Side-chain replacements in a nanobody directed at archaeal ribosomal protein uL23

The nanobody covers a largely hydrophobic surface of large ribosomal subunit protein uL23, where the N-terminal segment, a central helix and the C-terminal tail come together. All structures and effects on binding described here come from computational prediction, not laboratory measurement.

Target sequence: MKDYDVLINPLTTEKSVRLMESQNKLVFVVSPKSTKLEVKKAVETMFNVKVEKVNTQIQKGRKVALITLGADFSAMDIATKLGIL

Starting nanobody sequence: QVQLQESGGGLVQAGDSLRLSCAASGRTSSIKTMGWFRQAPGKEREFVAGILWSIGNTHYADFVKGRFTISRDNVKNTVYLQMNSLKPEDTAVYYCAASRRFEKLLDVSDVDYWGQGTQVTVSS

The two are predicted to dock like this:
Amino acid sequence: MKDYDVLINPLTTEKSVRLMESQNKLVFVVSPKSTKLEVKKAVETMFNVKVEKVNTQIQKGRKVALITLGADFSAMDIATKLGIL
Amino acid sequence: QVQLQESGGGLVQAGDSLRLSCAASGRTSSIKTMGWFRQAPGKEREFVAGILWSIGNTHYADFVKGRFTISRDNVKNTVYLQMNSLKPEDTAVYYCAASRRFEKLLDVSDVDYWGQGTQVTVSS
Repeated sequence: MKDYDVLINPLTTEKSVRLMESQNKLVFVVSPKSTKLEVKKAVETMFNVKVEKVNTQIQKGRKVALITLGADFSAMDIATKLGIL
Repeated sequence: QVQLQESGGGLVQAGDSLRLSCAASGRTSSIKTMGWFRQAPGKEREFVAGILWSIGNTHYADFVKGRFTISRDNVKNTVYLQMNSLKPEDTAVYYCAASRRFEKLLDVSDVDYWGQGTQVTVSS
């Protein structure tokens, strides 16, 4: 599955911003067909980062990924650079 | 696998307004960012305005200075460029652009899909 088919859109809610600040996590809506490994690969490729951990959950019928970045990378900095804040 | 079709170009006088549209079709879920570039005769294609598709955040080239506004209609898969206070130096072919990456569109190397272009001519 191509990276742009895996990551659908970021979540930019207050909760998502707090996760970026406090836990170095990005939060994305992802393809229902995607695996955690595909999400990890997509984020690493699209944003040039290392992903430490991926958790997925279903929120209101959508698959949502919580993506913890490696310590050398800042979720807040990436979100700011990409203009999603 | 994504097609972009511009419309709304034409000939106007300085000070007039014009609204461009760009309809996206095909595999539009892959589009993360859309925008507008322009190319005047003898010049390189340059960034005008961009929008992050799913969250609606916008960004503009410095020369826009509040005269142009980019917007979207997610139901129609269409992006618009409202151009106000047009000047003769705004004369160019305007191109719709789309990217499969979440990064801001800022230069031609960021673009994955181009439209055919629509001519805008501003007479004094």

Numbering is sequential along each chain rather than by an antibody scheme. Replacements are always in the nanobody, and uL23 residues are marked as the target's. Each candidate is built on and compared with the reference, the best design so far, which is initially the starting sequence.

The first candidate carries F102->W in CDR3, where the phenyl ring rests among target L7, N9, P10, F28, M46 and F47. Predicted binding is far worse than that of the reference. No reliable pose emerges; the larger indole may be hard to accommodate with the surrounding binder residues as they stand.

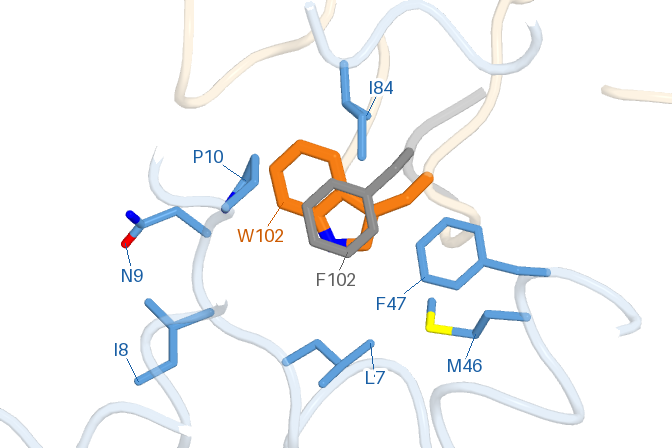
F102->W near target L7, P10, M46 and F47, with the old side chain gray, the new one orange and target residues blue. Throughout, dashed lines are the polar contacts of just the one model drawn; the text counts only contacts that most of the models share.

N57->K alters a CDR2 residue that hydrogen-bonds to the target G83 backbone, while F102->K replaces the same phenyl ring. The computed verdict is strongly unfavorable. The complex is poorly defined, plausibly because a charge enters a nonpolar pocket, though either lysine could contribute.

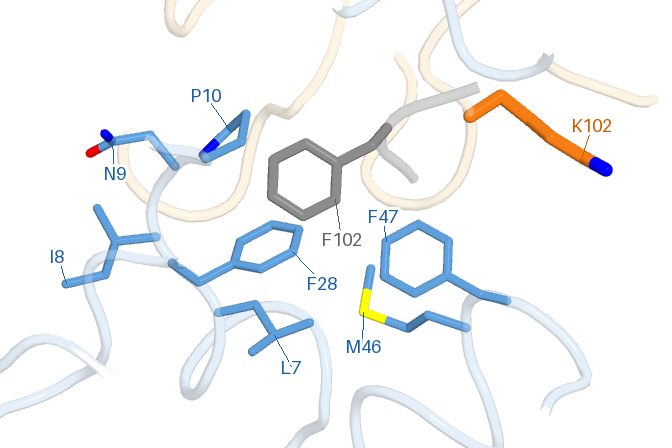
F102->K, laid onto the reference pose, with target L7, P10, F28 and F47.

N57->G removes the amide that bonds to target G83, and K104->A shortens a CDR3 residue that grazes the same glycine. By the model's reckoning, this variant is a weaker binder than the reference. Its placement is uncertain, and the missing hydrogen bond is one possible cause.

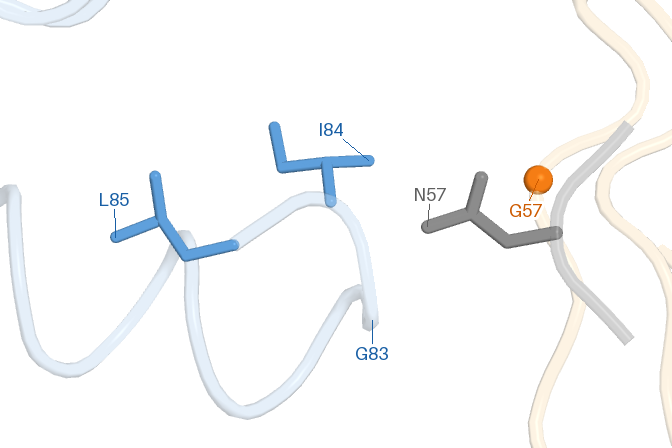
N57->G beside target G83, I84 and L85.

R27->K changes the CDR1 residue forming a salt bridge with target D5, and F102->Y adds a hydroxyl to the pocket ring. According to the prediction, the pair makes the binder far worse at holding the target. No dependable pose results. Lysine keeps the charge, so suspicion falls on burying a polar hydroxyl, although neither replacement is isolated.

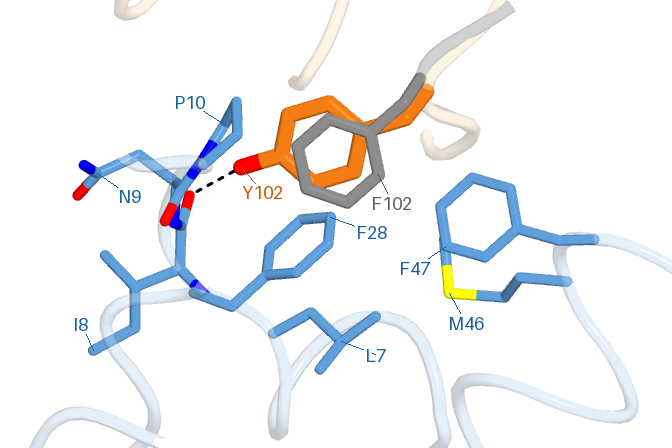
F102->Y with target L7, P10, F28, M46 and F47.

The next candidate combines L52->F, at a CDR2 leucine lying against target G83, with K104->L at the lysine skimming that residue. Grafting these onto the reference loosens its predicted grip. The model settles on no clear arrangement; a rigid ring may crowd the target's tail.

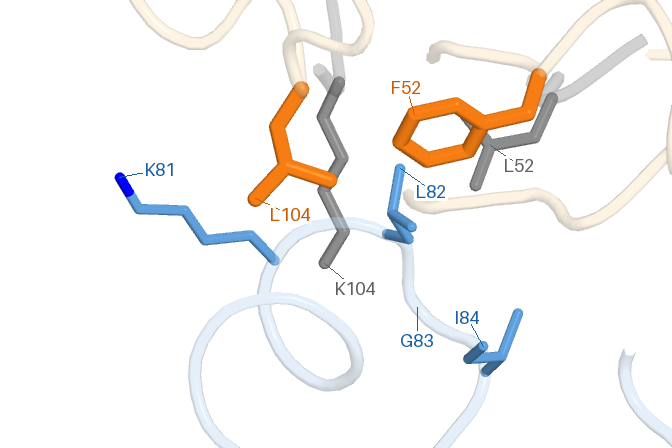
L52->F and K104->L near target K81, L82, G83 and I84.

R101->Y replaces a CDR3 arginine in light contact with target T45 and M46, and F102->I exchanges the pocket ring for a branched chain. Computationally, this binder compares very unfavorably with the reference. Its contacts cannot be assigned, but isoleucine may fill the pocket too poorly.

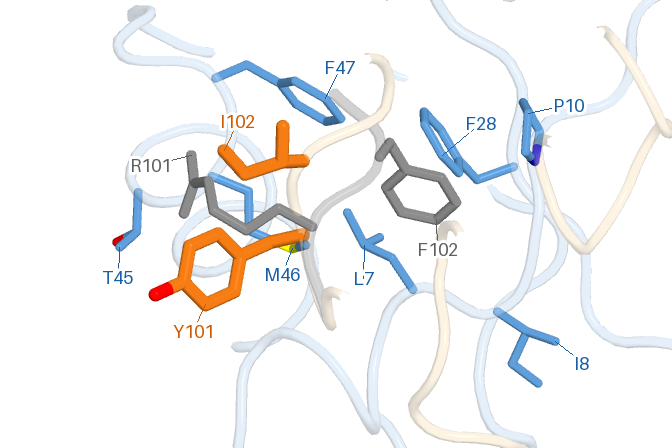
F102->I and R101->Y, laid onto the reference pose, with target P10, F28, T45 and M46.

F102->V puts a still smaller residue at the pocket, alongside K104->L at the edge of target G83. Modelled binding is far worse than that of the reference. Again no trustworthy pose appears, consistent with hydrophobicity being insufficient without a broad ring.

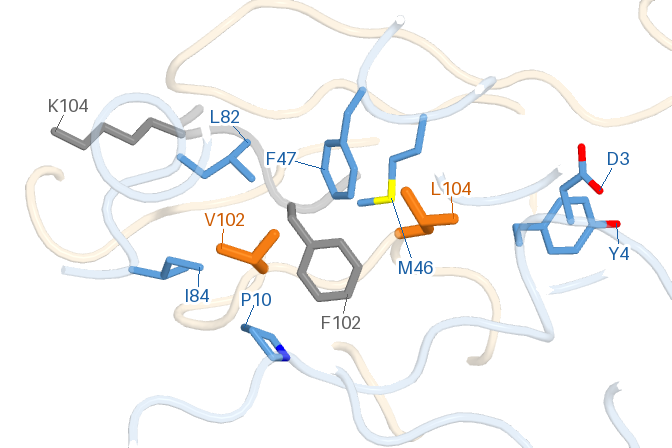
F102->V and K104->L with target P10, M46, F47 and L82.

S29->I changes a CDR1 serine that brushes target Y4, and K104->L again replaces the lysine near target G83. The predicted verdict is neutral, and the reference stays. I29 only brushes target Y4, while L104 skims target K81, L82 and G83. Elsewhere, L52 shifts from target G83 to L82, I55 shifts from target I84 to P10, N57 gains a bond to the target L82 backbone, and K32 loses its bond to target I8. These changes may cancel. Tolerance of L104 here suggests that its partner replacements caused the earlier losses.

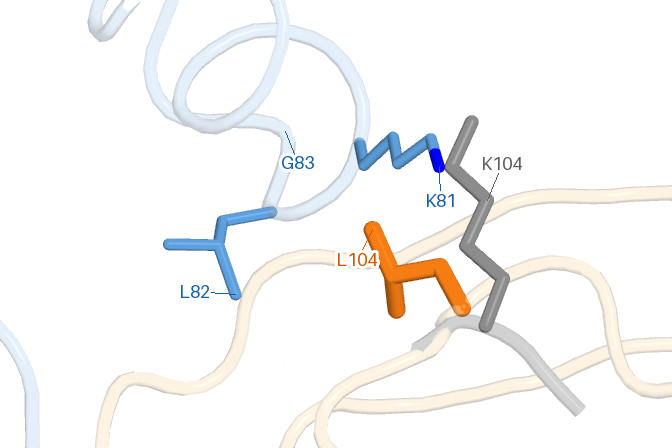
K104->L beside target K81, L82 and G83.

E103->A trims a CDR3 glutamate that leans on target L82. By the model's reckoning, the variant is a stronger binder, and it becomes the reference. A103 makes no persistent contact, but K104 now settles against target L82 and G83. Removing a charge from beside a leucine probably helps the loop seat.

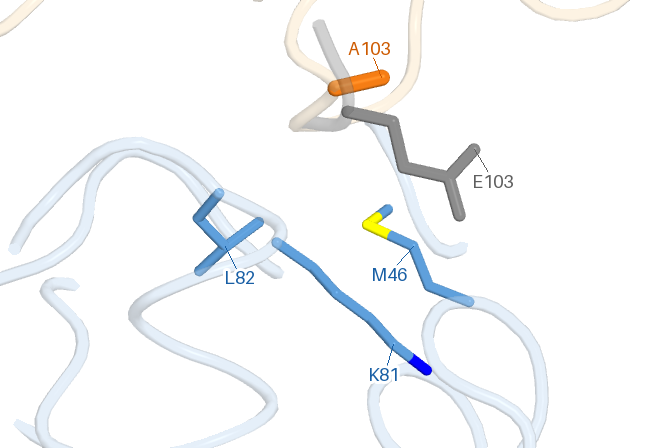
E103->A near target M46, K81 and L82.

R100->H replaces a CDR3 arginine that lies against and hydrogen-bonds to target Y4, while F102->R replaces the pocket ring. According to the prediction, the binder becomes far worse at holding the target. No credible pose remains. Burying a charge and losing reach toward the tyrosine could both be costly.

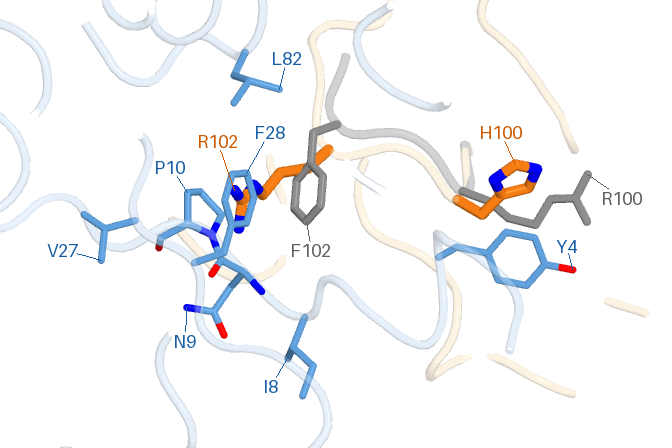
F102->R and R100->H, laid onto the reference pose, with target Y4, P10 and F28.

K32->G deletes a CDR1 side chain that runs along target Y4 and hydrogen-bonds to the backbone of target Y4 and L7. This replacement greatly loosens the modelled grip. The pose becomes uncertain, as might follow from losing both the packing and the bonds.

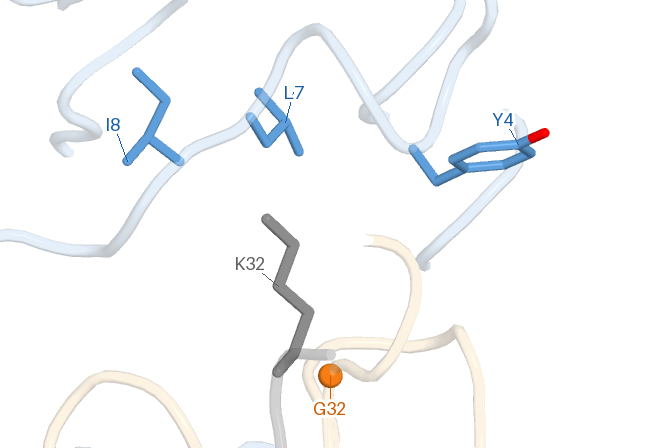
K32->G with target Y4, L7 and I8.

K32->M substitutes an uncharged chain of similar length at the same target backbone site. Computationally, this candidate also compares very unfavorably with the reference. It has no well-defined pose. Methionine could preserve packing but cannot donate those hydrogen bonds, which implicates lysine's ammonium group.

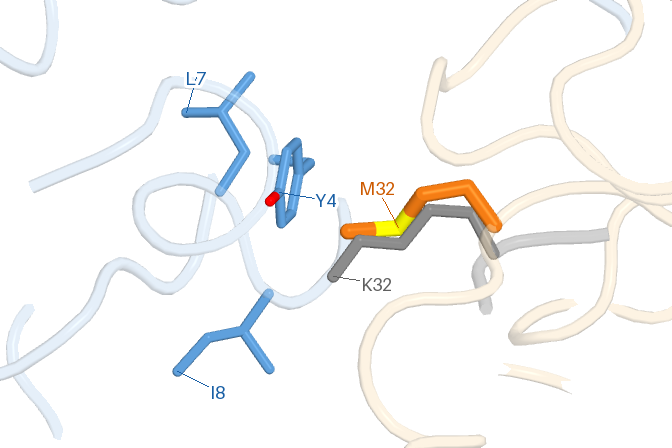
K32->M with target Y4, L7 and I8.

I55->P changes a CDR2 residue now resting on target P10, and F102->W enlarges the ring lying among target N9, P10, F28, M46 and F47. Predicted binding is better than that of the reference, and both replacements are carried forward. P55 lightly touches target P10, T12 and I84. W102 loses target N9 but adds target L7, I8 and I84, while K104 leaves target L82. Since tryptophan fares badly in the starting design, its fit seems to depend on context: P55, A103 or both may give it room.

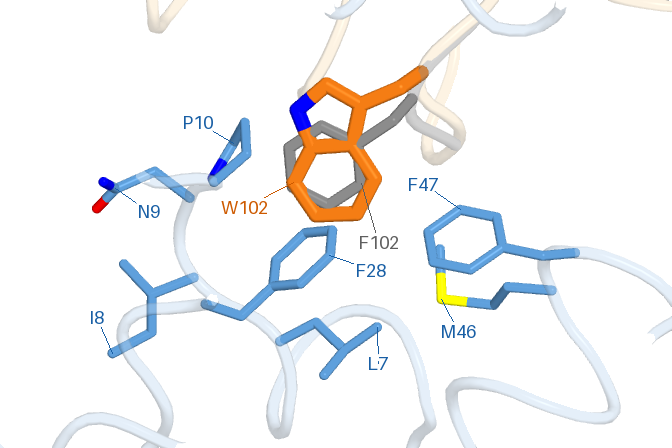
F102->W among target L7, I8, P10, F28, M46 and F47.

N57->F exchanges the amide bonded to the target G83 backbone for a ring. The computed verdict is strongly unfavorable. The binder cannot be placed with confidence. Together with the glycine and lysine candidates, this suggests that the target's exposed backbone suits a compact polar partner.

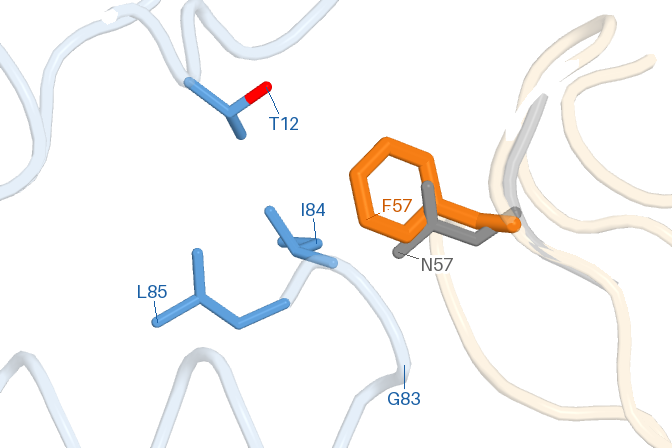
N57->F, laid onto the reference pose, with target T12, G83, I84 and L85.

S54->I enlarges a CDR2 serine against target N9, and A103->I enlarges the alanine that now grazes target L82. By the model's reckoning, this is a much weaker binder. No convincing pose is found; either site may lack space for a branched chain.

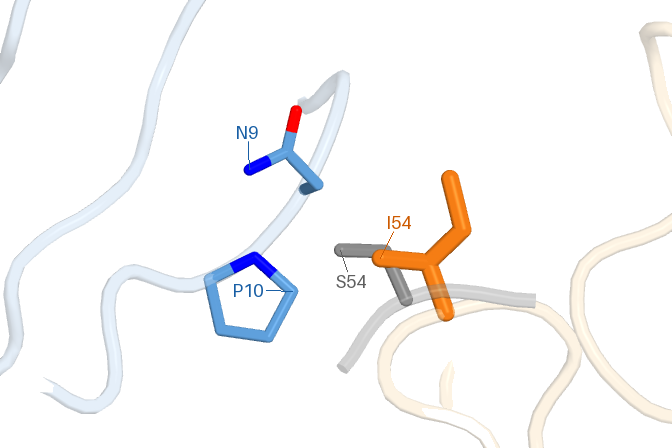
S54->I beside target N9 and P10.

K32->R changes the lysine now bonded to the backbone of target Y4, L7 and I8, while R100->S shortens the arginine against target Y4. According to the prediction, the binder is far worse at holding the target. Its position is unresolved. The broad guanidinium may not fit where lysine does, or serine may leave the tyrosine unsupported.

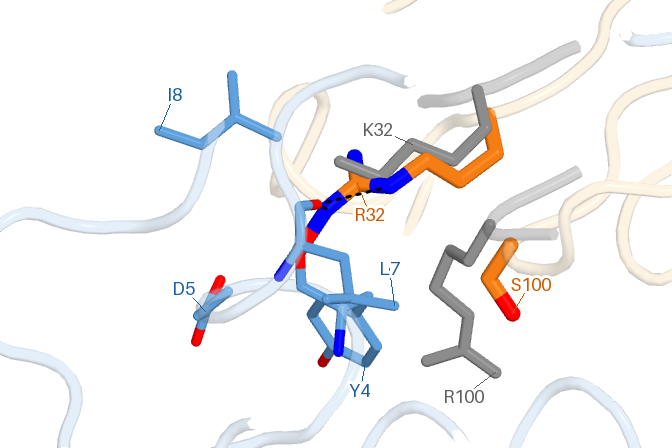
K32->R and R100->S with target Y4, D5, L7 and I8.

R101->H replaces an arginine that now hydrogen-bonds to the target M46 backbone. Grafting it onto the reference leaves the predicted grip about the same, and R101 is retained. Histidine nestles against target M46, perhaps compensating for the lost bond.

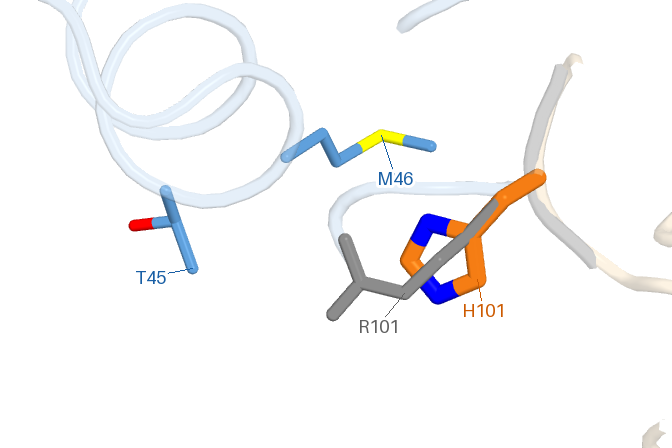
R101->H beside target T45 and M46.

W53->V shrinks a CDR2 residue with no lasting target contact. Computationally, the candidate compares favorably with the reference and takes its place. Valine makes no lasting contact either, so the contacts do not explain the gain.

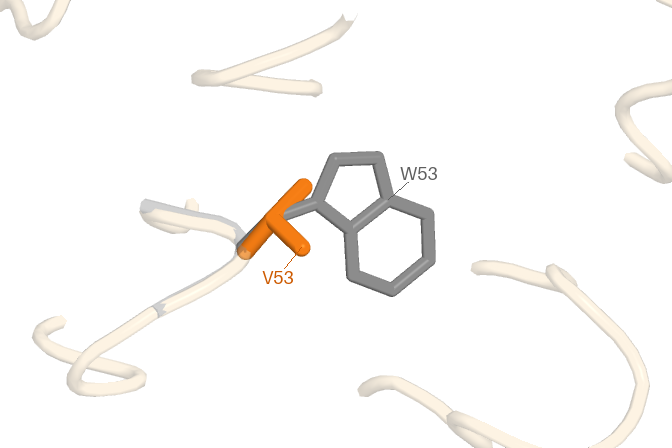
W53->V, with no target residue close enough to be drawn.

R27->Y replaces the arginine salt-bridged to target D5, and S99->A changes a CDR3 residue with no stable target contact. Predicted binding is better than that of the reference, and both are kept. Y27 hydrogen-bonds to target D5, while A99 remains out of contact. The salt bridge thus appears dispensable, but neither replacement can be credited alone.

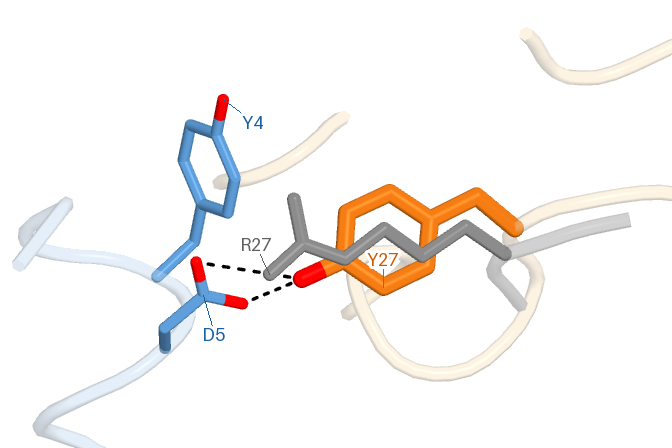
R27->Y near target Y4 and D5.

This last candidate is the best overall and is predicted to bind far better than the start, with a confidently modelled interface. It carries R27->Y, W53->V, I55->P, S99->A, F102->W and E103->A.

Final nanobody sequence: QVQLQESGGGLVQAGDSLRLSCAASGYTSSIKTMGWFRQAPGKEREFVAGILVSPGNTHYADFVKGRFTISRDNVKNTVYLQMNSLKPEDTAVYYCAAARRWAKLLDVSDVDYWGQGTQVTVSS

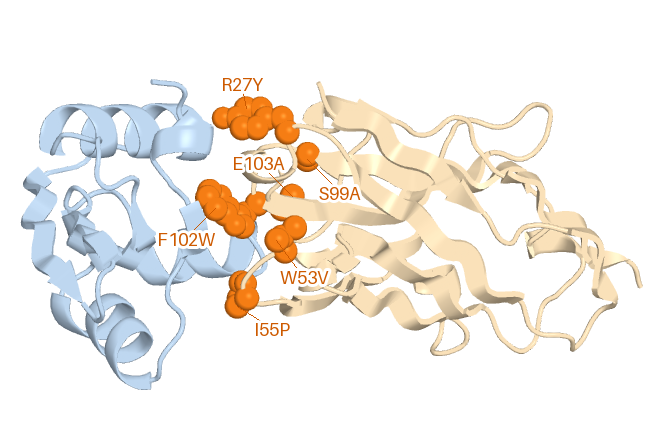
The final complex, with the target pale blue, the binder pale orange and side chains that differ from the start as orange spheres.

The predictions favor a large, mostly nonpolar aromatic at binder position 102, against target L7, P10, F28, M46 and F47: phenylalanine in the starting context, or tryptophan alongside P55 and A103. Around it, they favor K32 for the backbone of target Y4, L7 and I8, and N57 for the backbone of target G83 and I84. Alanine suits position 103, whose backbone hydrogen-bonds to that of target L82 in the final model. The favored design also keeps a small serine at 54, leucine at 52, arginine at 100 against target Y4 and a hydrogen-bond donor at 27 for target D5, although these are changed only in combinations. Positions 29, 101 and 104 appear more tolerant. The predictions argue against charged, aliphatic or hydroxyl-bearing residues at 102, against removing the polar groups at 32 and 57, and against branched bulk added at 54 and 103 together.